Designing an antibody Fv against acetoacetyl-CoA synthetase

The target is acetoacetyl-CoA synthetase from Actinomycetes, possibly a single domain of the enzyme. Its site is a largely helical surface mixing charged and hydrophobic side chains, bordered by loop and strand residues.

Target sequence: MEELKEIAEALVVGIEQDGGHYWMPLFVTTTDGTDVDDVLREKIRNAIRHGASPRHVPDEIIQAPGIPHTRTGKKLEVPVKRLLRGDAPDTVVDPGSVDRPELIDWYARIGAAHRTRRGIALGSAPSRSATRHDERALQ

Starting design: VH: EVQLLESGGGLVQPGGSLRLSCAASGFTFSFSLTSWVRQAPGKGLEWVSAINGNGSNTYYADSVKGRFTISRDNSKNTLYLQMNSLRAEDTAVYYCAKLSYKSSYWGQGTLVTVSS VL: DIQMTQSPSSLSASVGDRVTITCRASQSVLLLLNWYQQKPGKAPKLLIYAAFALASGVPSRFSGSGSGTDFTLTISSLQPEDFATYYCQQDLNYDSITFGQGTKVEIK

Folding the sequences together gives this model.
């Protein structure tokens, strides 16, 4: 994944979803501000497919403004997983322990967007306030 | 309670300079990305610039790149916008904003008028 | 930059009407689309985030829909306090935040 010259950092996370489904986004940053387009996405998919296996190809490849780290430089994989699942940001990580604490908000927004998209596709009611979804949550 | 208070607006001639300030309180300023958003009279909202919590990343709309500089002083909880080479089309109310995950906080705005 | 185009630019409606405002992005913004309400002389107020989710304190008559490039804000039964200008806004990345041009909702 990080062996491509266009990619500065990468973080893959696996998120268990309702109904036993699994969502595996790959977040990437680029080395020169290059946009992640469909050509680069397919290049990344091919590198994973041939370097590991087709089963490791991520469900989505998302260009991120950054990958959060501890102050000692470790990637914050578990906090990112929790944010993407919808855990409240203030329960996930102490912002003082993160190199770029504003990224916490960005990953929370990505998680909210994914959950909303998933809820529409499955017809399930998320805990967030949409009138249609609130009515279904009464079950 | 989150509060944002802009100051430094006024009348300035084309080609002139002006520095806006935004005093922040009610949140940990150094953890937050903060933005400037402007609105020309009778027109819509236009995002201008943003800066991350520690100041290491700055972002600019193409319309202001090279002329405006965003900065912050975390010891004073203050956001700044240095505006140089001002043009008539920069005339607007300038808002300081914290645009978060599921909330937004805005100041009252400060008017900048660029006119000869 | 990702351009956001709202339709209509303005509309006139009566209290109790169903109002629909559309927003189109020049490229996919996933679901990272927000809706703001602004009244004259006031700062904007967040109504909807992540295309669908109501911000705190926002009445349930507001709803959002759409994904990718095409989005809709709906007010199911217009109230007197809903006469305002509405903006869509995308924030997919911090280096390219853009607003739609606005839709003014006026009393008929």
């Amino acid at each position: 994944m990080e062996e491509l010259k266009e990619i500065a950092e990468a973080l893959v996370v696996g998120i268990e979803q309702d109904g036993g489904h699994y969502w595996m986004p790959l977040f990437v940053t680029t080395t020169d501000g290059t946009d992640v387009d469909d050509v680069l996405r397919e290049k990344i998919r091919n590198a994973i497919r041939h370097g590991a296996s087709p089963r490791h190809v991520p469900d989505e490849i998302i260009q991120a403004p950054g990958i959060p780290h501890t102050r000692t430089g470790k990637k914050l994989e578990v906090p990112v997983k929790r944010l993407l699942r919808g855990d409240a940001p203030d329960t996930v990580v102490d912002p003082g322990s993160v190199d770029r604490p504003e990224l916490i908000d960005w990953y929370a927004r990505i998680g909210a967007a994914h959950r909303t998209r998933r809820g529409i596709a499955l017809g399930s009611a998320p805990s967030r306030s949409a009138t249609r979804h609130d009515e279904r949550a009464l079950q | 309670e989150v509060q944002l208070l802009e100051s430094g607006g006024g009348l300035v001639q084309p080609g002139g300079s002006l520095r806006l300030s935004c005093a922040a309180s009610g949140f940990t300023f150094s953890f937050s990305l903060t933005s400037w958003v402007r609105q020309a009279p009778g027109k819509g909202l236009e995002w201008v610039s943003a800066i991350n919590g520690n100041g290491s990343n700055t972002y600019y709309a193409d319309s202001v790149k090279g002329r405006f500089t965003i900065s912050r002083d975390n010891s004073k909880n203050t956001l700044y916008l240095q505006m140089n080479s001002l043009r008539a089309e920069d005339t607007a109310v300038y808002y300081c904003a914290k645009l978060s995950y599921k909330s937004s906080y805005w100041g009252q705005g400060t008017l900048v008028t660029v006119s000869s | 930059d990702i351009q956001m185009t709202q339709s209509p630019s303005s509309l006139s409606a009566s209290v109790g009407d169903r109002v629909t405002i559309t927003c189109r992005a020049s490229q996919s913004v996933l679901l990272l689309l927000n809706w703001y309400q602004q009244k004259p002389g006031k700062a904007p107020k967040l109504l909807i985030y992540a295309a669908f989710a109501l911000a705190s304190g926002v009445p349930s008559r507001f709803s959002g829909s759409g994904s990718g490039t095409d989005f809709t804000l709906t007010i199911s039964s217009l109230q007197p306090e809903d006469f305002a200008t509405y903006y869509c806004q995308q924030d997919l990345n911090y280096d390219s935040i853009t607003f739609g041009q606005g839709t003014k909702v006026e009393i008929k």

HC and LC mark the binder's heavy and light chains, each numbered sequentially, and residues without a prefix belong to the target. Every structure and binding outcome here comes from computation, not experiment. The starting design serves as the first running best.

The first mutant is HC K102->S/LC Y94->F, and its predicted verdict is beneficial. HC 102 makes no steady contact as either residue. In CDR-L3, LC Y94 packs on P65, E102 and W106 and hydrogen bonds to the E102 backbone. Phenylalanine gives up that bond, keeps the packing and adds L103, while HC F31 and HC N57 gain hydrogen bonds to E102. A plain ring may suit this hydrophobic patch, but neither mutation is tested alone. Both carry forward.

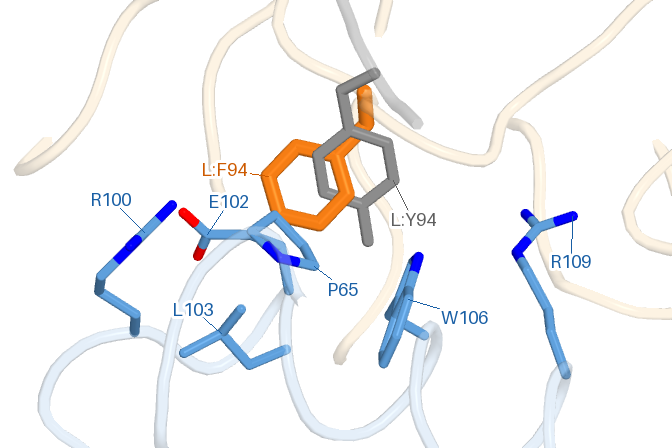
LC Y94->F near P65, E102, L103 and W106, with the old side chain gray, the new one orange and target residues blue. The close-ups each come from a single predicted structure, whose polar contacts are dashed; the text follows the consensus of the predictions, so the two can differ.

For the HC L33->F mutant, predicted binding strength shrinks sharply. The leucine, in CDR-H1, lies against E102, whereas phenylalanine leaves the Fv without a reliable pose. The rigid ring is probably too bulky here, and leucine stays.

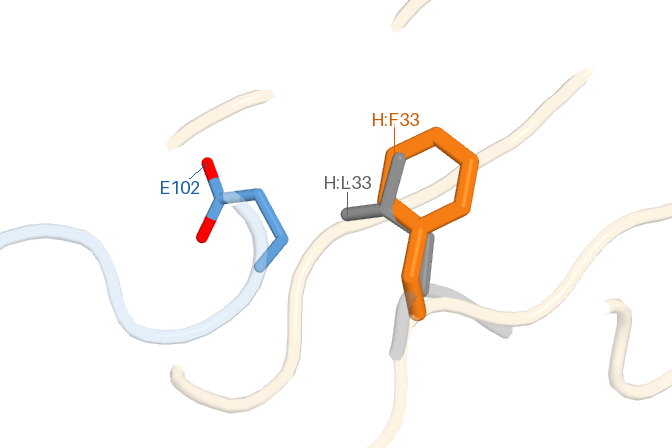
HC L33->F beside E102.

With LC A50->Y, the interface is predicted to bind far worse. This CDR-L2 alanine sits against A112 and A113, and the mutant finds no convincing placement. Small side chains let a loop approach a helix closely, so tyrosine likely holds the surfaces apart. Alanine is retained.

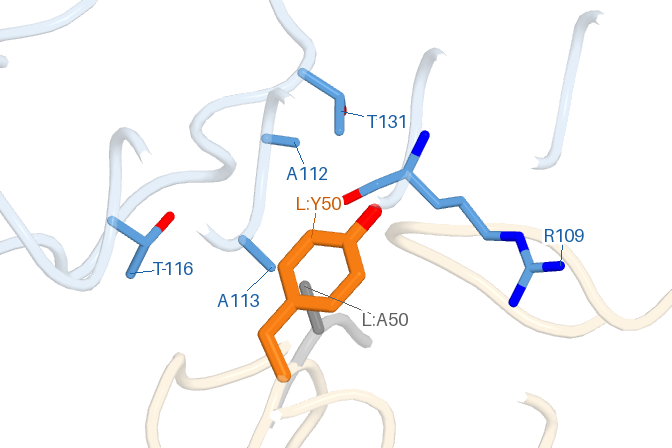
LC A50->Y near R109, A112, A113 and T116.

For HC F31->D, the computed verdict is strongly detrimental. In the running best, this CDR-H1 ring packs among P89, D90, V93, P95, P101 and I104. Aspartate would bring charge to a mostly nonpolar patch, and close to D90, which may explain why no dependable complex emerges. The mutation is dropped.

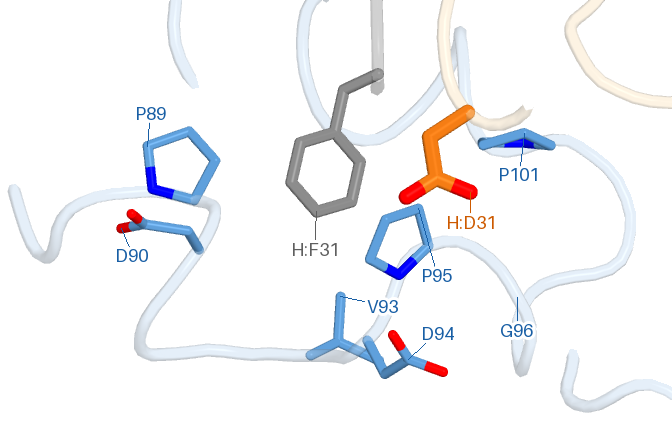
HC F31->D, overlaid on the earlier pose, near P89, D90, V93, P95 and P101.

For HC N54->D/LC L30->R/LC F94->Y, expected binding strength falls steeply. Beforehand, HC N54 only grazes P101, LC L30 only grazes I62, and LC F94 rests against P65, E102, L103 and W106. The mutant's pose is uncertain. Since the starting design tolerates LC Y94, the new charges beside nonpolar residues are plausible culprits, though the effects cannot be separated. None is kept.

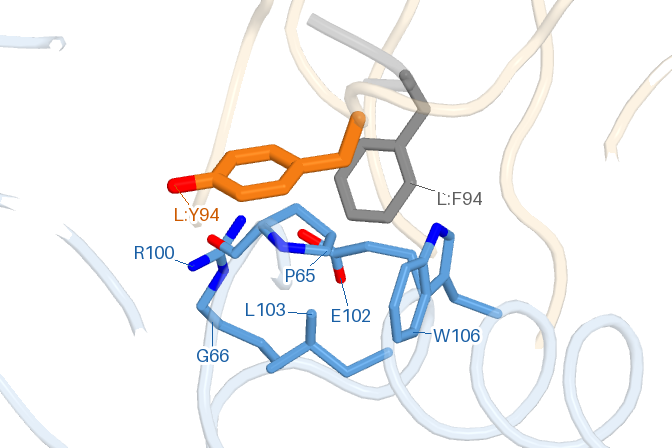
LC F94->Y, overlaid on the earlier pose, near P65, E102, L103 and W106.

With HC Y101->N, the modelled interface binds much worse. The CDR-H3 tyrosine packs on P89, D105, A108 and R109, and its backbone hydrogen bonds to D105. Asparagine could offer the same backbone, yet gives no credible pose, suggesting that the ring's broad surface matters. Tyrosine remains.

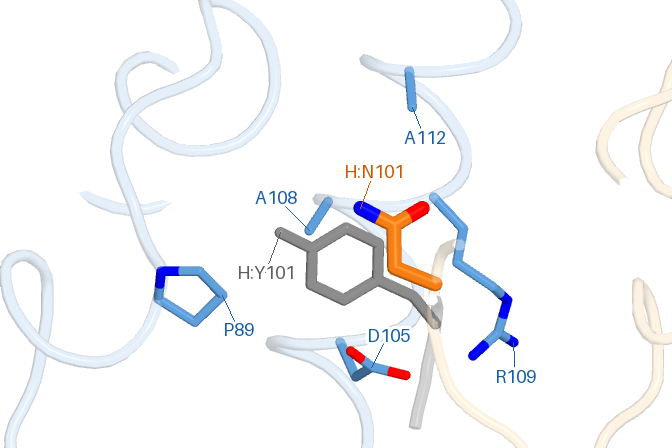
HC Y101->N near P89, D105, A108 and R109.

For HC Y59->W, the predicted verdict is roughly neutral. In CDR-H2, the tyrosine packs on E102 and hydrogen bonds to both R100 and E102, while tryptophan keeps only the packing. Elsewhere, HC Y101 gains A112 and HC F31 loses P89, D90 and V93. Those hydrogen bonds appear dispensable when an aromatic ring remains. The running best is unchanged.

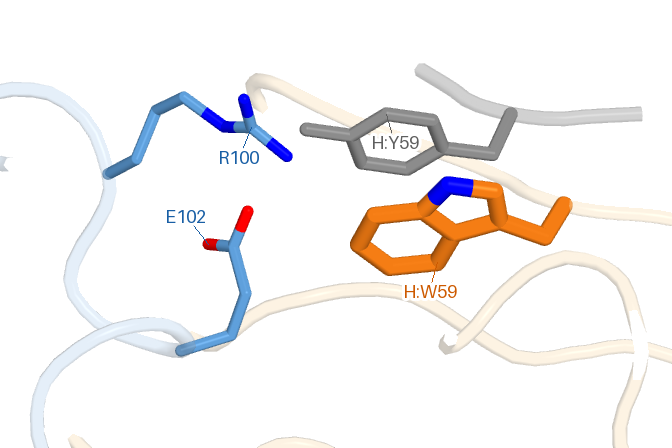
HC Y59->W beside R100 and E102.

For HC Y59->R, computed binding strength drops greatly. Tyrosine's contacts with R100 and E102 give way to an unsettled pose. Arginine might pair with E102, but it would also face the like charge of R100, and it lacks the ring that tyrosine and tryptophan share. Tyrosine stays again.

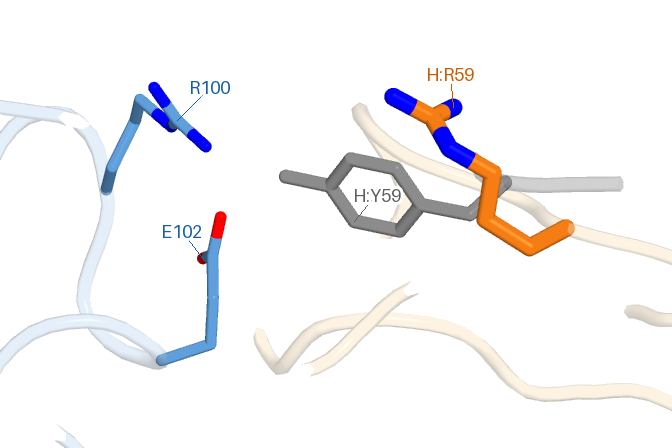
HC Y59->R beside R100 and E102.

With LC L92->V, the interface is predicted to bind better. Both residues hydrogen bond to W106 through the CDR-L3 backbone, and the only new contact is elsewhere, between LC F52 and R117. The beta-branched valine may steady the loop, but the contacts do not really explain the gain. This becomes the running best.

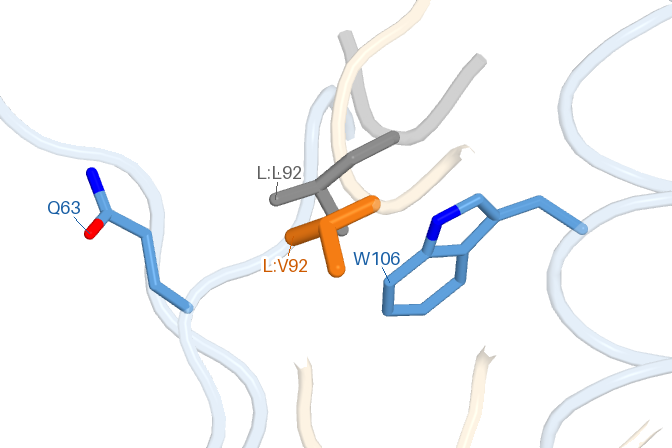
LC L92->V near Q63 and W106.

For LC A53->N, the modelled verdict is favorable. Alanine in CDR-L2 hardly reaches T116, whereas asparagine hydrogen bonds to it. The pose shifts, and HC F31 loses P89, D90 and V93. A short amide is a natural partner for threonine, and the new bond may outweigh the lost packing. The mutation carries forward.

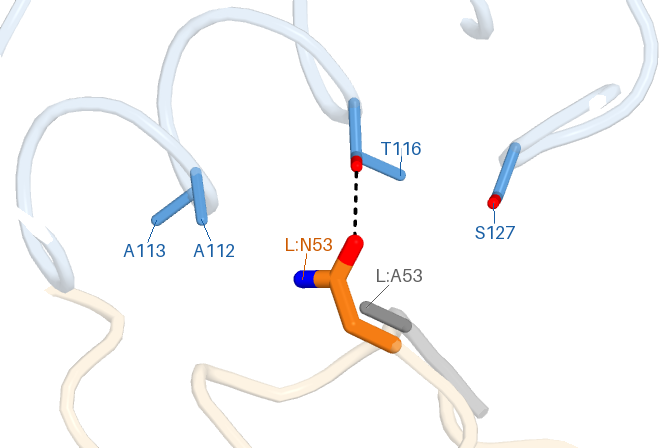
LC A53->N near A112, A113 and T116.

For HC F31->L/HC L33->R/LC D91->S, predicted binding strength declines sharply. In the running best, HC F31 touches P95, HC L33 lies on E102, and LC D91 forms a salt bridge with R109. The mutant has no trustworthy pose. Removing the ring, crowding E102 or losing the charge pair could each contribute, so all are discarded without individual blame.

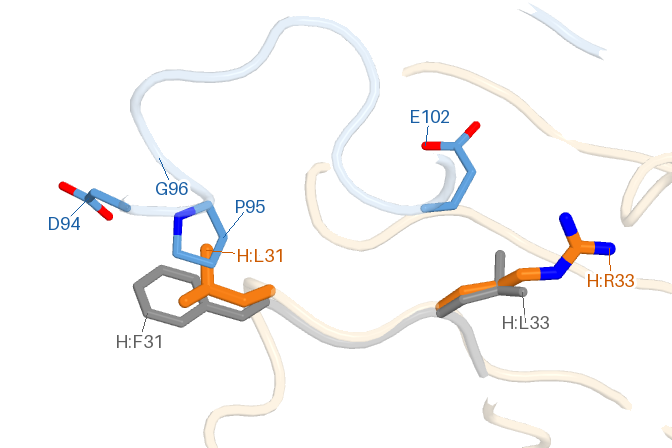
HC F31->L/HC L33->R, overlaid on the earlier pose, near P95, G96 and E102.

With LC N53->Y, the interface is expected to bind far worse. Asparagine's hydrogen bond to T116 is replaced by no clear binding arrangement. Alanine and asparagine both fit here, so tyrosine is probably too large, despite its hydroxyl. Asparagine is retained.

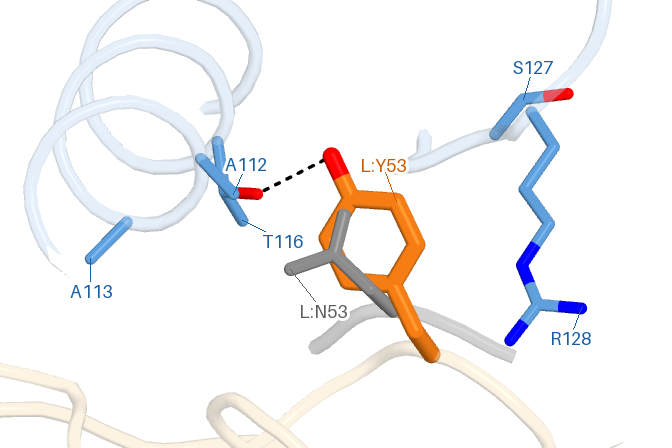
LC N53->Y near A112, A113 and T116.

For HC L99->S, the computed verdict is beneficial. This CDR-H3 leucine has no lasting target contact, and serine merely brushes D105. However, HC F31 regains P89, D90 and V93. The effect is likely indirect, with the smaller residue letting neighboring loops settle against the target. Serine joins the running best.

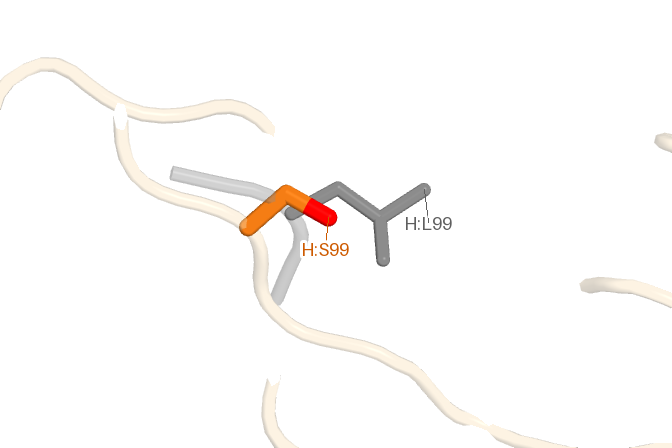
HC L99->S, with no target residue close enough to be drawn.

For HC F29->S/HC S100->F/LC L31->W, predicted binding strength grows. HC 29 gives up a faint touch on P95. HC 100 goes from skimming D105 to packing on it and P89, and LC 31, in CDR-L1, adds I110 to its contacts with A113 and R117. Nearby, HC S30 meets P95, HC S32 meets D105, and the HC F31 backbone bonds to that of D105. HC F31 and HC N54 lose P101, and HC Y101 loses P89. The new rings plausibly cover more surface, though no mutation can be credited alone. All carry forward.

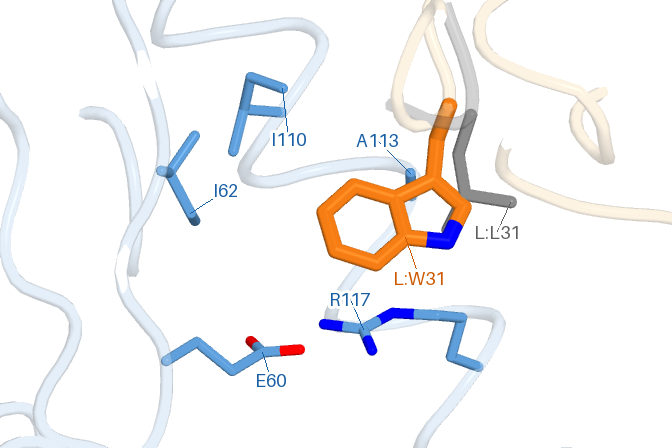
LC L31->W near I110, A113 and R117.

This mutant is the best design overall, with a confidently modelled interface and predicted binding far better than at the start. It carries HC F29->S/HC L99->S/HC S100->F/HC K102->S and LC L31->W/LC A53->N/LC L92->V/LC Y94->F.

Final design: VH: EVQLLESGGGLVQPGGSLRLSCAASGFTSSFSLTSWVRQAPGKGLEWVSAINGNGSNTYYADSVKGRFTISRDNSKNTLYLQMNSLRAEDTAVYYCAKSFYSSSYWGQGTLVTVSS VL: DIQMTQSPSSLSASVGDRVTITCRASQSVLWLLNWYQQKPGKAPKLLIYAAFNLASGVPSRFSGSGSGTDFTLTISSLQPEDFATYYCQQDVNFDSITFGQGTKVEIK

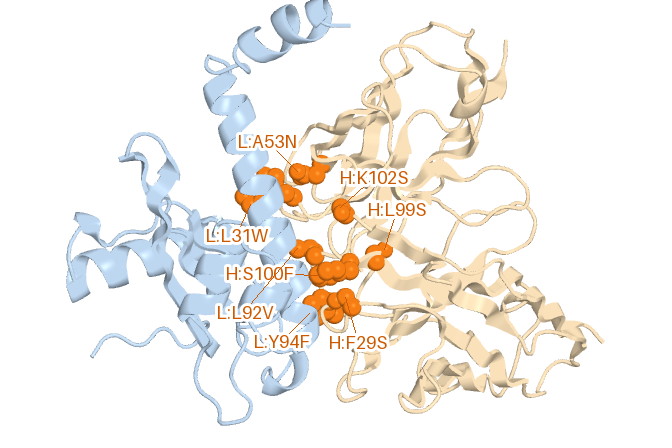
The final complex, with the target pale blue, the binder pale orange and side chains that differ from the start as orange spheres.

Against this target, the predictions favor aromatic rings at HC 31 for the patch around P89, V93 and P95, at HC 101 along the helix near A108, and at HC 59 beside R100 and E102. With less certainty, because they arrive in combinations, they also favor HC F100 on P89 and D105, LC W31 on I110, A113 and R117, and LC F94 on P65, L103 and W106.

The favored polar contacts are LC N53 with T116, HC N52 and HC N57 with E102, and LC D91 with R109, although only the first is tested alone. Elsewhere the predictions prefer modest size: leucine at HC 33, serine at HC 99, alanine at LC 50 and valine at LC 92. They argue against bulky rings at HC 33, LC 50 and LC 53, and against trading a ring for aspartate at HC 31, arginine at HC 59 or asparagine at HC 101.